The target is Transposase IS200-like domain-containing protein, from Bacteria.

Target sequence: MARHYYNVTLMLNREHERRRLNSGRQAPAVREVLEHFSRRAARVYAWVVMPDHVHLLFSRTRPLKDVARFTGRIKRQVNQRLRVHGGSDLSWRDGCVVYEVNEETLATARNHILANPVRGKLASSPADYDLAASPSPLPAI

Starting minibinder: QKLTREELFLAAMALIFEIALNFDVSDLAPGGAYAGTVTVTSDDGSTYSQEHYYDKDGNDYDDYYDYYFFNNYYDSDYDYDDDD

The two are predicted to dock like this:
């Protein structure tokens, strides 16, 4: 059965949001939501939390009709977790950029996402950055 | 210089992100979308094209469904057991 692979970027609205996803109460909230998403919603090959955006690479057995709505739940669940702890909602950019990849490019996309903190000078190696994960193994072949 | 297919793909990823960073989402109606294609060409004429979207959410939020989905799995069209 063919799987559909999505590369999605969720962004903060930097004109109206000063807080960083990778610090304060935002970091554990985003991690918890992405960990739940990886267990419950899709096979996740990579996620990374950058200061003002999240990269997410995942697959489903059925194509998504509305990827922005599907992944927009991540933004809302992060805000819900912040509210539970007395925080205010983050100002996310409306929508997301999304594109589909295939099994030929999946490993390259995963490795590039996981290396993002090194390119962004947040860590010396991908292993040294704790707001990233690759919970699902790449498909064989 | 010749680029491998992998390098062409990485270049496409970088271009898609740059386009997204510079896109003004206020130009889209609620539930609207921008769709585009990035094409990267090597000196030897080989190409890689990647379709991409910038979508606004359709504004049909349901906090109860989002909570229920993340905690229970029982009332969703998501594929929770997608390993065969």
């Amino acid at each position: 059965m063919a799987r559909h692979y999505y590369n999605v970027t969720l962004m903060l609205n930097r004109e109206h949001e000063r807080r960083r996803l990778n610090s304060g109460r935002q970091a554990p909230a985003v991690r918890e939501v992405l960990e739940h998403f990886s267990r419950r919603a899709a096979r996740v090959y990579a996620w990374v939390v950058m200061p003002d955006h999240v990269h997410l690479l995942f697959s489903r057995t059925r194509p998504l009709k509305d990827v922005a709505r599907f992944t927009g739940r991540i933004k809302r669940q992060v805000n819900q977790r912040l509210r539970v702890h007395g925080g205010s909602d983050l100002s996310w950019r409306d929508g997301c950029v999304v594109y589909e990849v295939n099994e030929e490019t999946l490993a390259t996309a995963r490795n590039h996402i996981l290396a993002n903190p090194v390119r962004g000078k947040l860590a010396s190696s991908p292993a040294d950055y704790d707001l990233a994960a690759s919970p699902s193994p790449l498909p064989a072949i | 210089q010749k680029l491998t297919r992998e390098e062409l793909f990485l270049a496409a990823m970088a271009l898609i992100f740059e386009i997204a960073l510079n896109f003004d989402v206020s130009d889209l109606a609620p539930g609207g979308a921008y769709a585009g294609t990035v094409t990267v060409t090597s000196d030897d004429g080989s190409t890689y094209s990647q379709e991409h979207y910038y979508d606004k959410d359709g504004n049909d939020y349901d906090d109860y469904y989002d909570y229920y989905f993340f905690n229970n799995y029982y009332d969703s069209d998501y594929d929770y057991d997608d390993d065969d």

All structures and binding outcomes here are computed predictions; none is measured.

## Mutant 1: E51V

How does E51V fare against the target compared with the baseline, initially the starting binder?

Prediction: It fares much worse. Binder Glu51, on strand 2, only grazes target Tyr99, yet the valine mutant has no reliably modelled binding mode. That faint contact does not explain the drop.

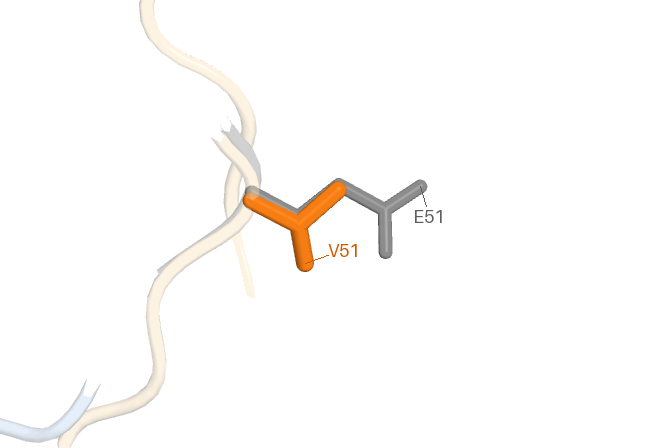
E51V, with the old side chain gray and the new orange; target residues, blue elsewhere, are too distant to draw. Dashes in these pictures mark polar contacts in a single prediction; the text goes by what most predictions agree on, which may be fewer bonds.

## Mutant 2: D60W

Is D60W a help, a hindrance, or neither for binding?

Prediction: A major hindrance. Binder loop residue Asp60 brushes target Arg69; with tryptophan, the complex becomes uncertain. A small acid may suit this positively charged neighbour better than a bulky ring.

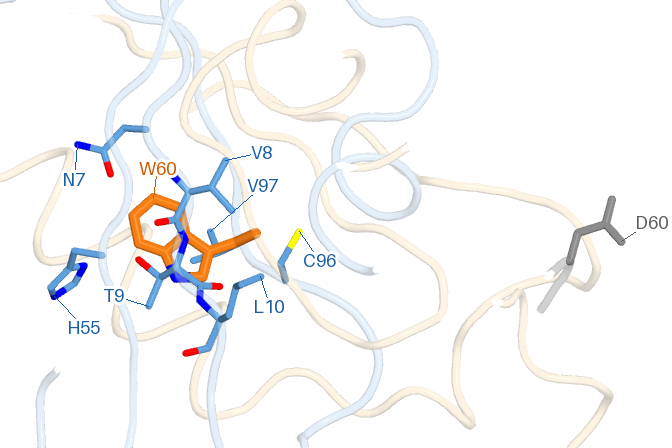
D60W laid onto the earlier design's pose, near target Thr9, His55, Cys96 and Val97.

## Mutant 3: D77T

What is the effect of D77T on binding?

Prediction: Strongly negative. Binder Asp77, in helix 3, just reaches target Arg60 and Arg62, and the threonine mutant cannot be placed reliably. Losing negative charge near these arginines may matter.

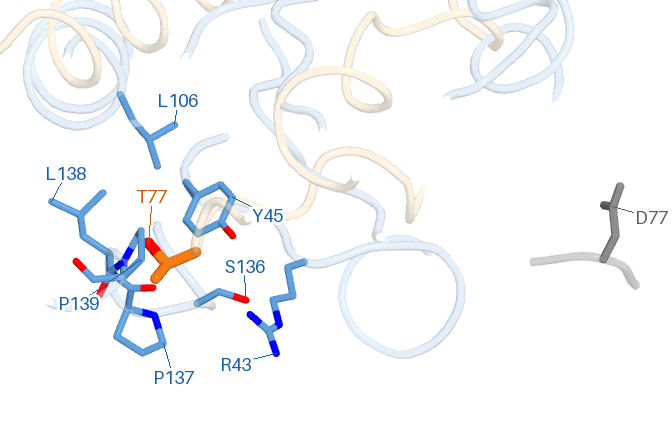
D77T laid onto the earlier design's pose, near target Arg43, Tyr45 and Leu138.

## Mutant 4: V25M

Is V25M a gain, a loss, or neutral for binding?

Prediction: A large loss. Binder loop residue Val25 lightly touches target Arg93 and Asp94. Methionine yields no convincing complex, perhaps because its longer side chain lacks room.

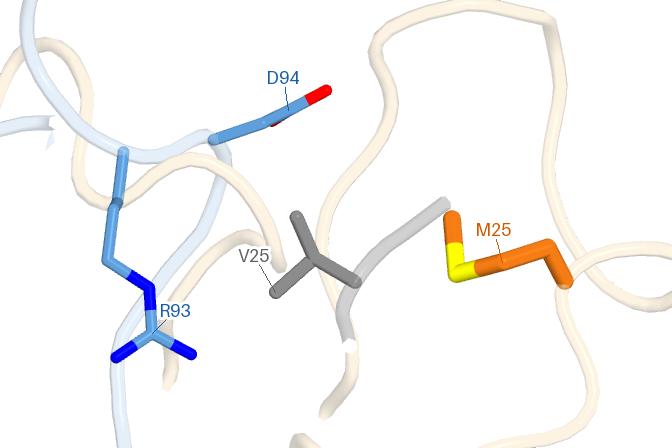
V25M beside target Arg93 and Asp94.

## Mutant 5: H52F

How does H52F fare compared with the baseline?

Prediction: It fares better. On binder strand 2, both histidine and phenylalanine rest against target Tyr99, so the less polar ring may simply be a better partner. Binder Asp81 also gains a salt bridge to target Arg3. H52F joins the baseline.

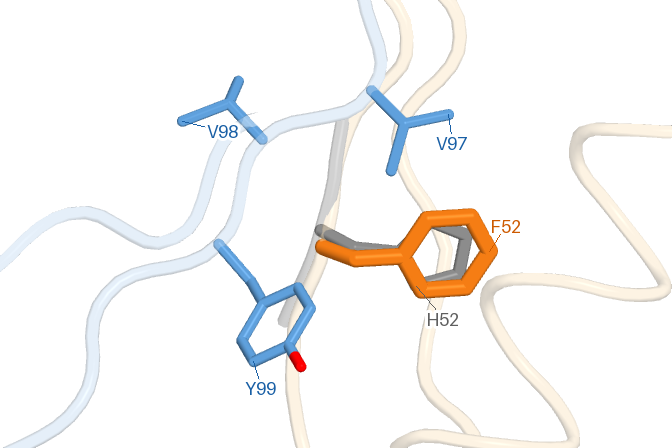
H52F beside target Val97, Val98 and Tyr99.

## Mutant 6: A20L

Does A20L help binding, hinder it, or neither?

Prediction: It hinders severely. Binder Ala20, in helix 1, sits against target Val97 and hydrogen-bonds through its backbone to target Arg93. Leucine leaves the binder's placement unresolved, suggesting that space here is tight.

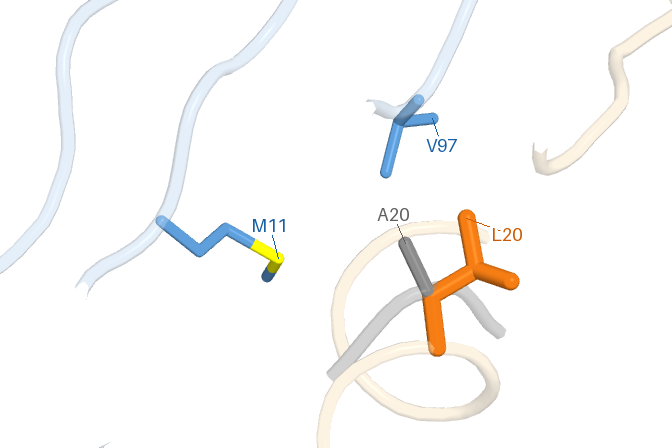
A20L beside target Met11 and Val97.

## Mutant 7: A20I and D66E

What effect do A20I and D66E together have on binding?

Prediction: Negative. Binder Ile20 keeps alanine's contacts and adds target Met11. In binder helix 2, Asp66 forms salt bridges with target Arg73 and Arg76; the longer glutamate retains only Arg73. Crowding or the lost bridge could be responsible, but neither mutation is tested alone.

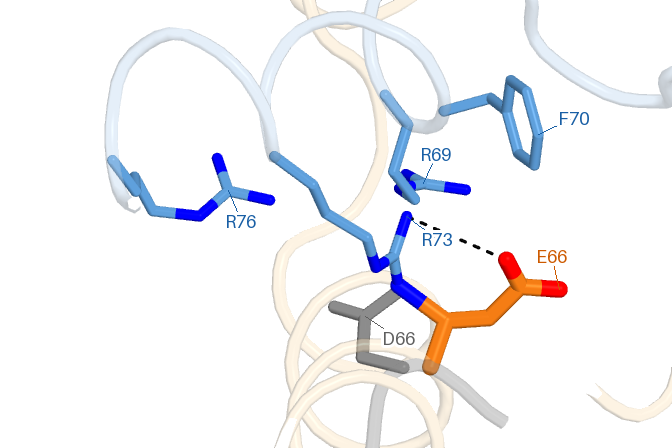
D66E near target Arg69, Arg73 and Arg76.

## Mutant 8: Y80W

For binding, is Y80W a gain, a loss, or neutral?

Prediction: Neutral. Binder Tyr80, in helix 3, skims target Arg40 and Arg60. Tryptophan lies against target Ala41, Phe70 and Arg73, and its backbone hydrogen-bonds to Arg60. The extra contact brings no evident benefit, and the baseline keeps tyrosine.

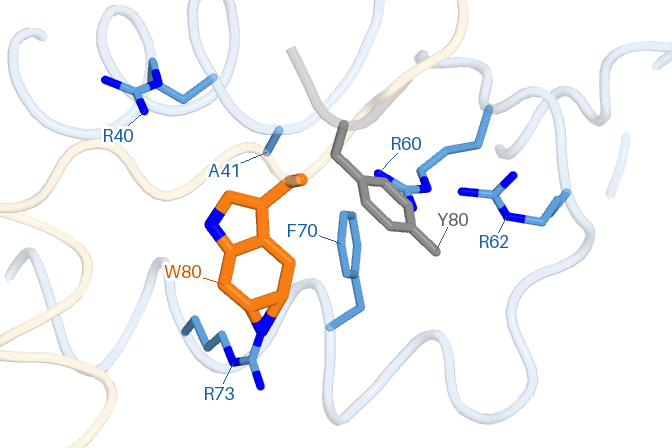
Y80W among target Ala41, Arg60, Phe70 and Arg73.

## Mutant 9: F23S and F70W

How does the mutant carrying F23S and F70W fare?

Prediction: It fares worse. Binder loop position 23 loses its ring but keeps its backbone hydrogen bond to target Arg93. Binder Phe70, in helix 2, touches target Gln77; tryptophan adds target His36, Phe37, Arg73 and Ile74. These contacts neither explain the decline nor single out either mutation.

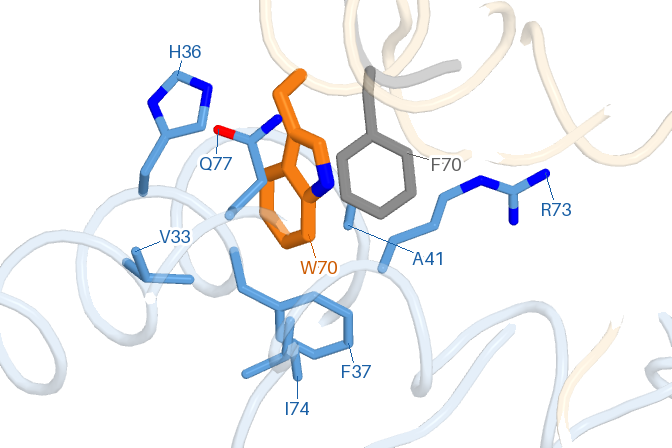
F70W among target His36, Phe37, Arg73, Ile74 and Gln77.

## Mutant 10: Y54I

What is the verdict on Y54I: help, hindrance, or neither?

Prediction: A help. Binder Tyr54, on strand 2, lies along target Arg93 to Val97, hydrogen-bonding to Arg93 and the Asp94 backbone. Isoleucine only grazes target Cys96 and Val97, but binder Val25 and Asp57 now meet target Asp94, and binder Asp55 presses against target Cys96. The smaller side chain may let its neighbours settle closer. Y54I is carried forward.

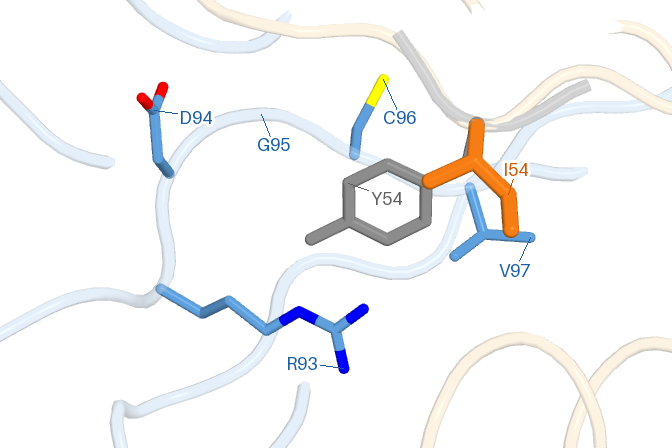
Y54I beside target Arg93 through Val97.

## Mutant 11: Q50S

What is the effect of Q50S on binding?

Prediction: Negative. Binder Gln50, on strand 2, leans on target Tyr99 and hydrogen-bonds to the backbone of target Glu100. Serine scarcely reaches either and is probably too short.

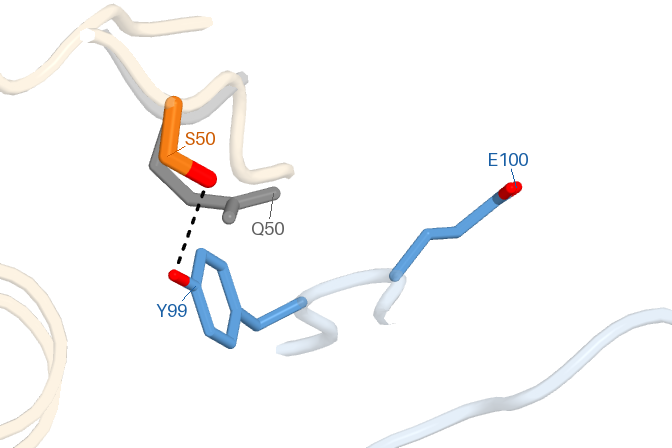
Q50S beside target Tyr99 and Glu100.

## Mutant 12: F9V and G58P

Do F9V and G58P together count as gain, loss, or neutral?

Prediction: Gain. In binder helix 1, valine keeps Phe9's contacts with target Thr105 and Thr108 but gives up Tyr99, Val101 and Ala109. Binder Gly58 has no lasting contact, whereas proline nestles against target Ala68 and Arg69, and binder Asp60 gains a salt bridge to that arginine. Proline may steady this loop, though the mutations' contributions cannot be separated. Both enter the baseline.

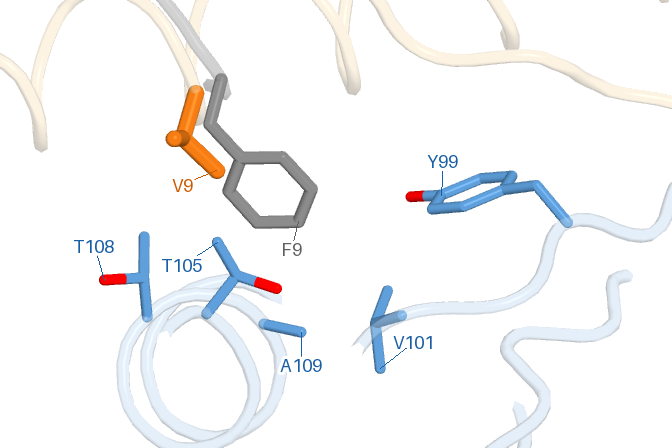
F9V near target Tyr99, Val101, Thr105, Thr108 and Ala109.

## Mutant 13: F69Y

How does F69Y fare relative to the baseline?

Prediction: About equally. Binder Phe69, in helix 2, rests on target Arg73, while tyrosine meets target Ala41 instead. The trade appears even, and phenylalanine stays.

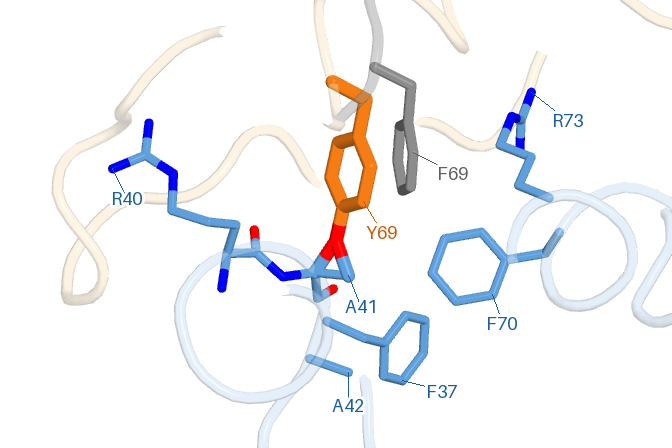
F69Y near target Arg40, Ala41 and Arg73.

## Mutant 14: A14D

Is A14D a help to binding, a hindrance, or neither?

Prediction: A help. Binder Ala14, in helix 1, has no consistent partner; aspartate hydrogen-bonds to target His112. This polar pairing plausibly explains the improvement, although nearby packing also shifts. A14D joins the baseline.

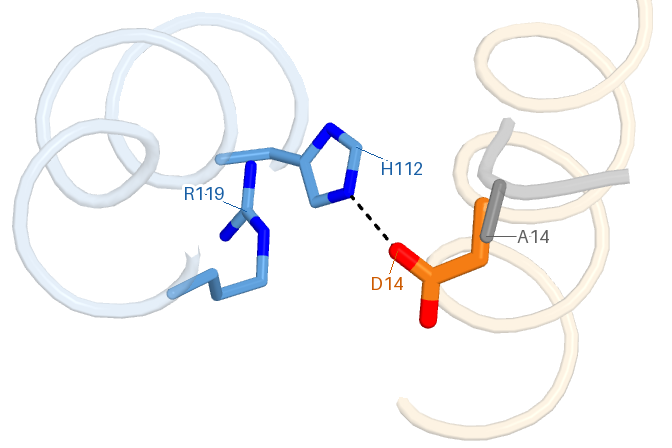
A14D beside target His112 and Arg119.

## Mutant 15: V9H and Y48L

What is the combined effect of V9H and Y48L on binding?

Prediction: Negative. At binder position 9, histidine keeps target Thr105 but exchanges Thr108 for Ala109. Binder Tyr48, on strand 2, also touches target Thr105, a contact leucine loses. Either the added polarity or the missing ring could be the cause.

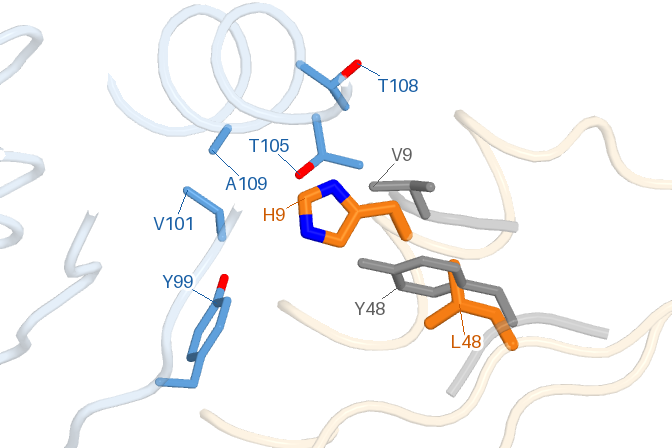
V9H and Y48L near target Thr105, Thr108 and Ala109.

## Mutant 16: D57F

Which label fits D57F: gain, loss, or neutral?

Prediction: Loss. Binder loop residue Asp57, despite lying near the negative charge of target Asp94, forms a salt bridge with target Lys75 and a hydrogen bond with the backbone of target Gly95. Phenylalanine trades these for packing against target Ala68, Arg69 and Arg76, which apparently does not compensate.

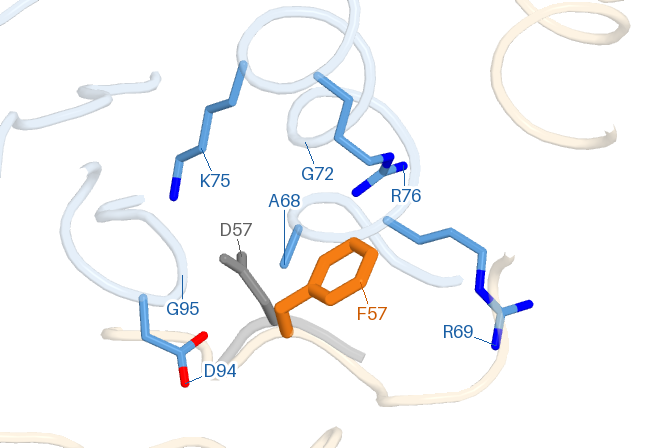
D57F near target Ala68, Arg69, Lys75, Arg76 and Asp94.

## Mutant 17: F17N

How does F17N fare compared with the baseline?

Prediction: About equally. Binder Phe17, in helix 1, sits against target His55 and His112. Asparagine only brushes these and their neighbours, suggesting that the ring contributes little. The baseline is unchanged.

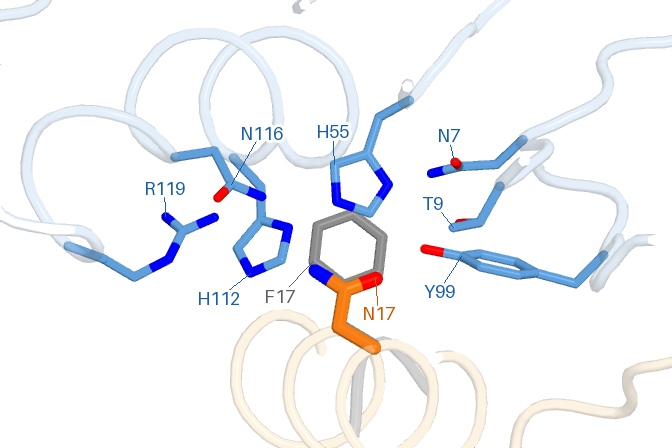
F17N near target Thr9, His55, His112 and Asn116.

## Mutant 18: F17S

Does F17S help binding, hinder it, or neither?

Prediction: Neither, really. Serine hardly reaches target His55 and His112, where binder Phe17 rests, again implying that an aromatic group is optional here. The baseline retains phenylalanine.

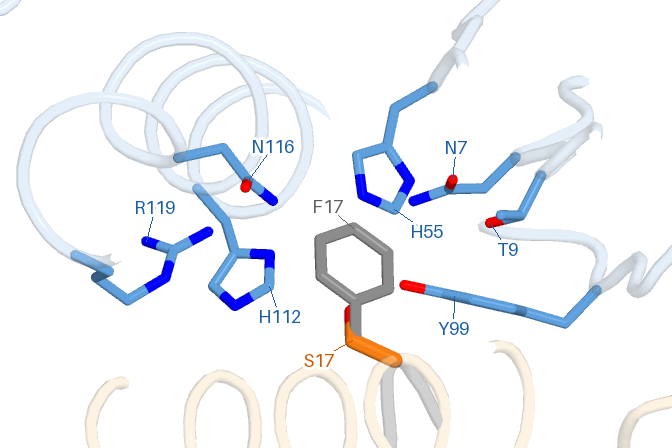
F17S near target Thr9, His55 and His112.

## What the predictions favor

The best design carries F9V, A14D, H52F, Y54I and G58P. Its complex is confidently modelled, and its predicted binding is far better than that of the starting binder.

Final sequence: QKLTREELVLAAMDLIFEIALNFDVSDLAPGGAYAGTVTVTSDDGSTYSQEFYIDKDPNDYDDYYDYYFFNNYYDSDYDYDDDD

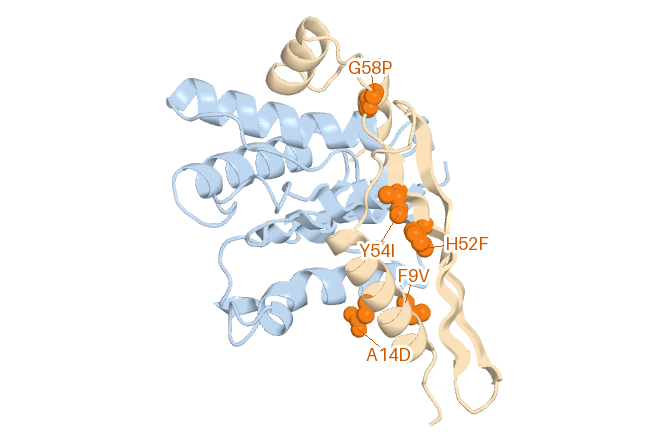
The final complex, with the target pale blue, the binder pale orange and side chains that differ from the start as orange spheres.

On binder helix 1, the predictions favor hydrophobic Val9, Leu10, Met13 and Ile16 facing target Tyr99 and the Thr105 to His112 helix. They also favor a hydrogen-bonding aspartate at binder position 14 and a small residue at 20, while 17 tolerates polar replacements.

Binder strand 2 pairs through its backbone with target Cys96 and Val98. It does best with long, polar Gln50, nonpolar aromatic Phe52 and compact Ile54. In the following loop, binder Pro58, tested only alongside Val9, fits against target Ala68 and Arg69.

The target's basic surface appears to want acids: binder Asp57 for target Lys75, binder Asp60 for target Arg69, and binder Asp66 for target Arg73 and Arg76.

The predictions argue against replacing binder Asp57 or Asp60 with aromatics, enlarging Ala20 or Val25, shortening Gln50, or neutralizing Glu51 or Asp77. Even a binder residue with little direct contact can matter, and added contact alone does not ensure better predicted binding.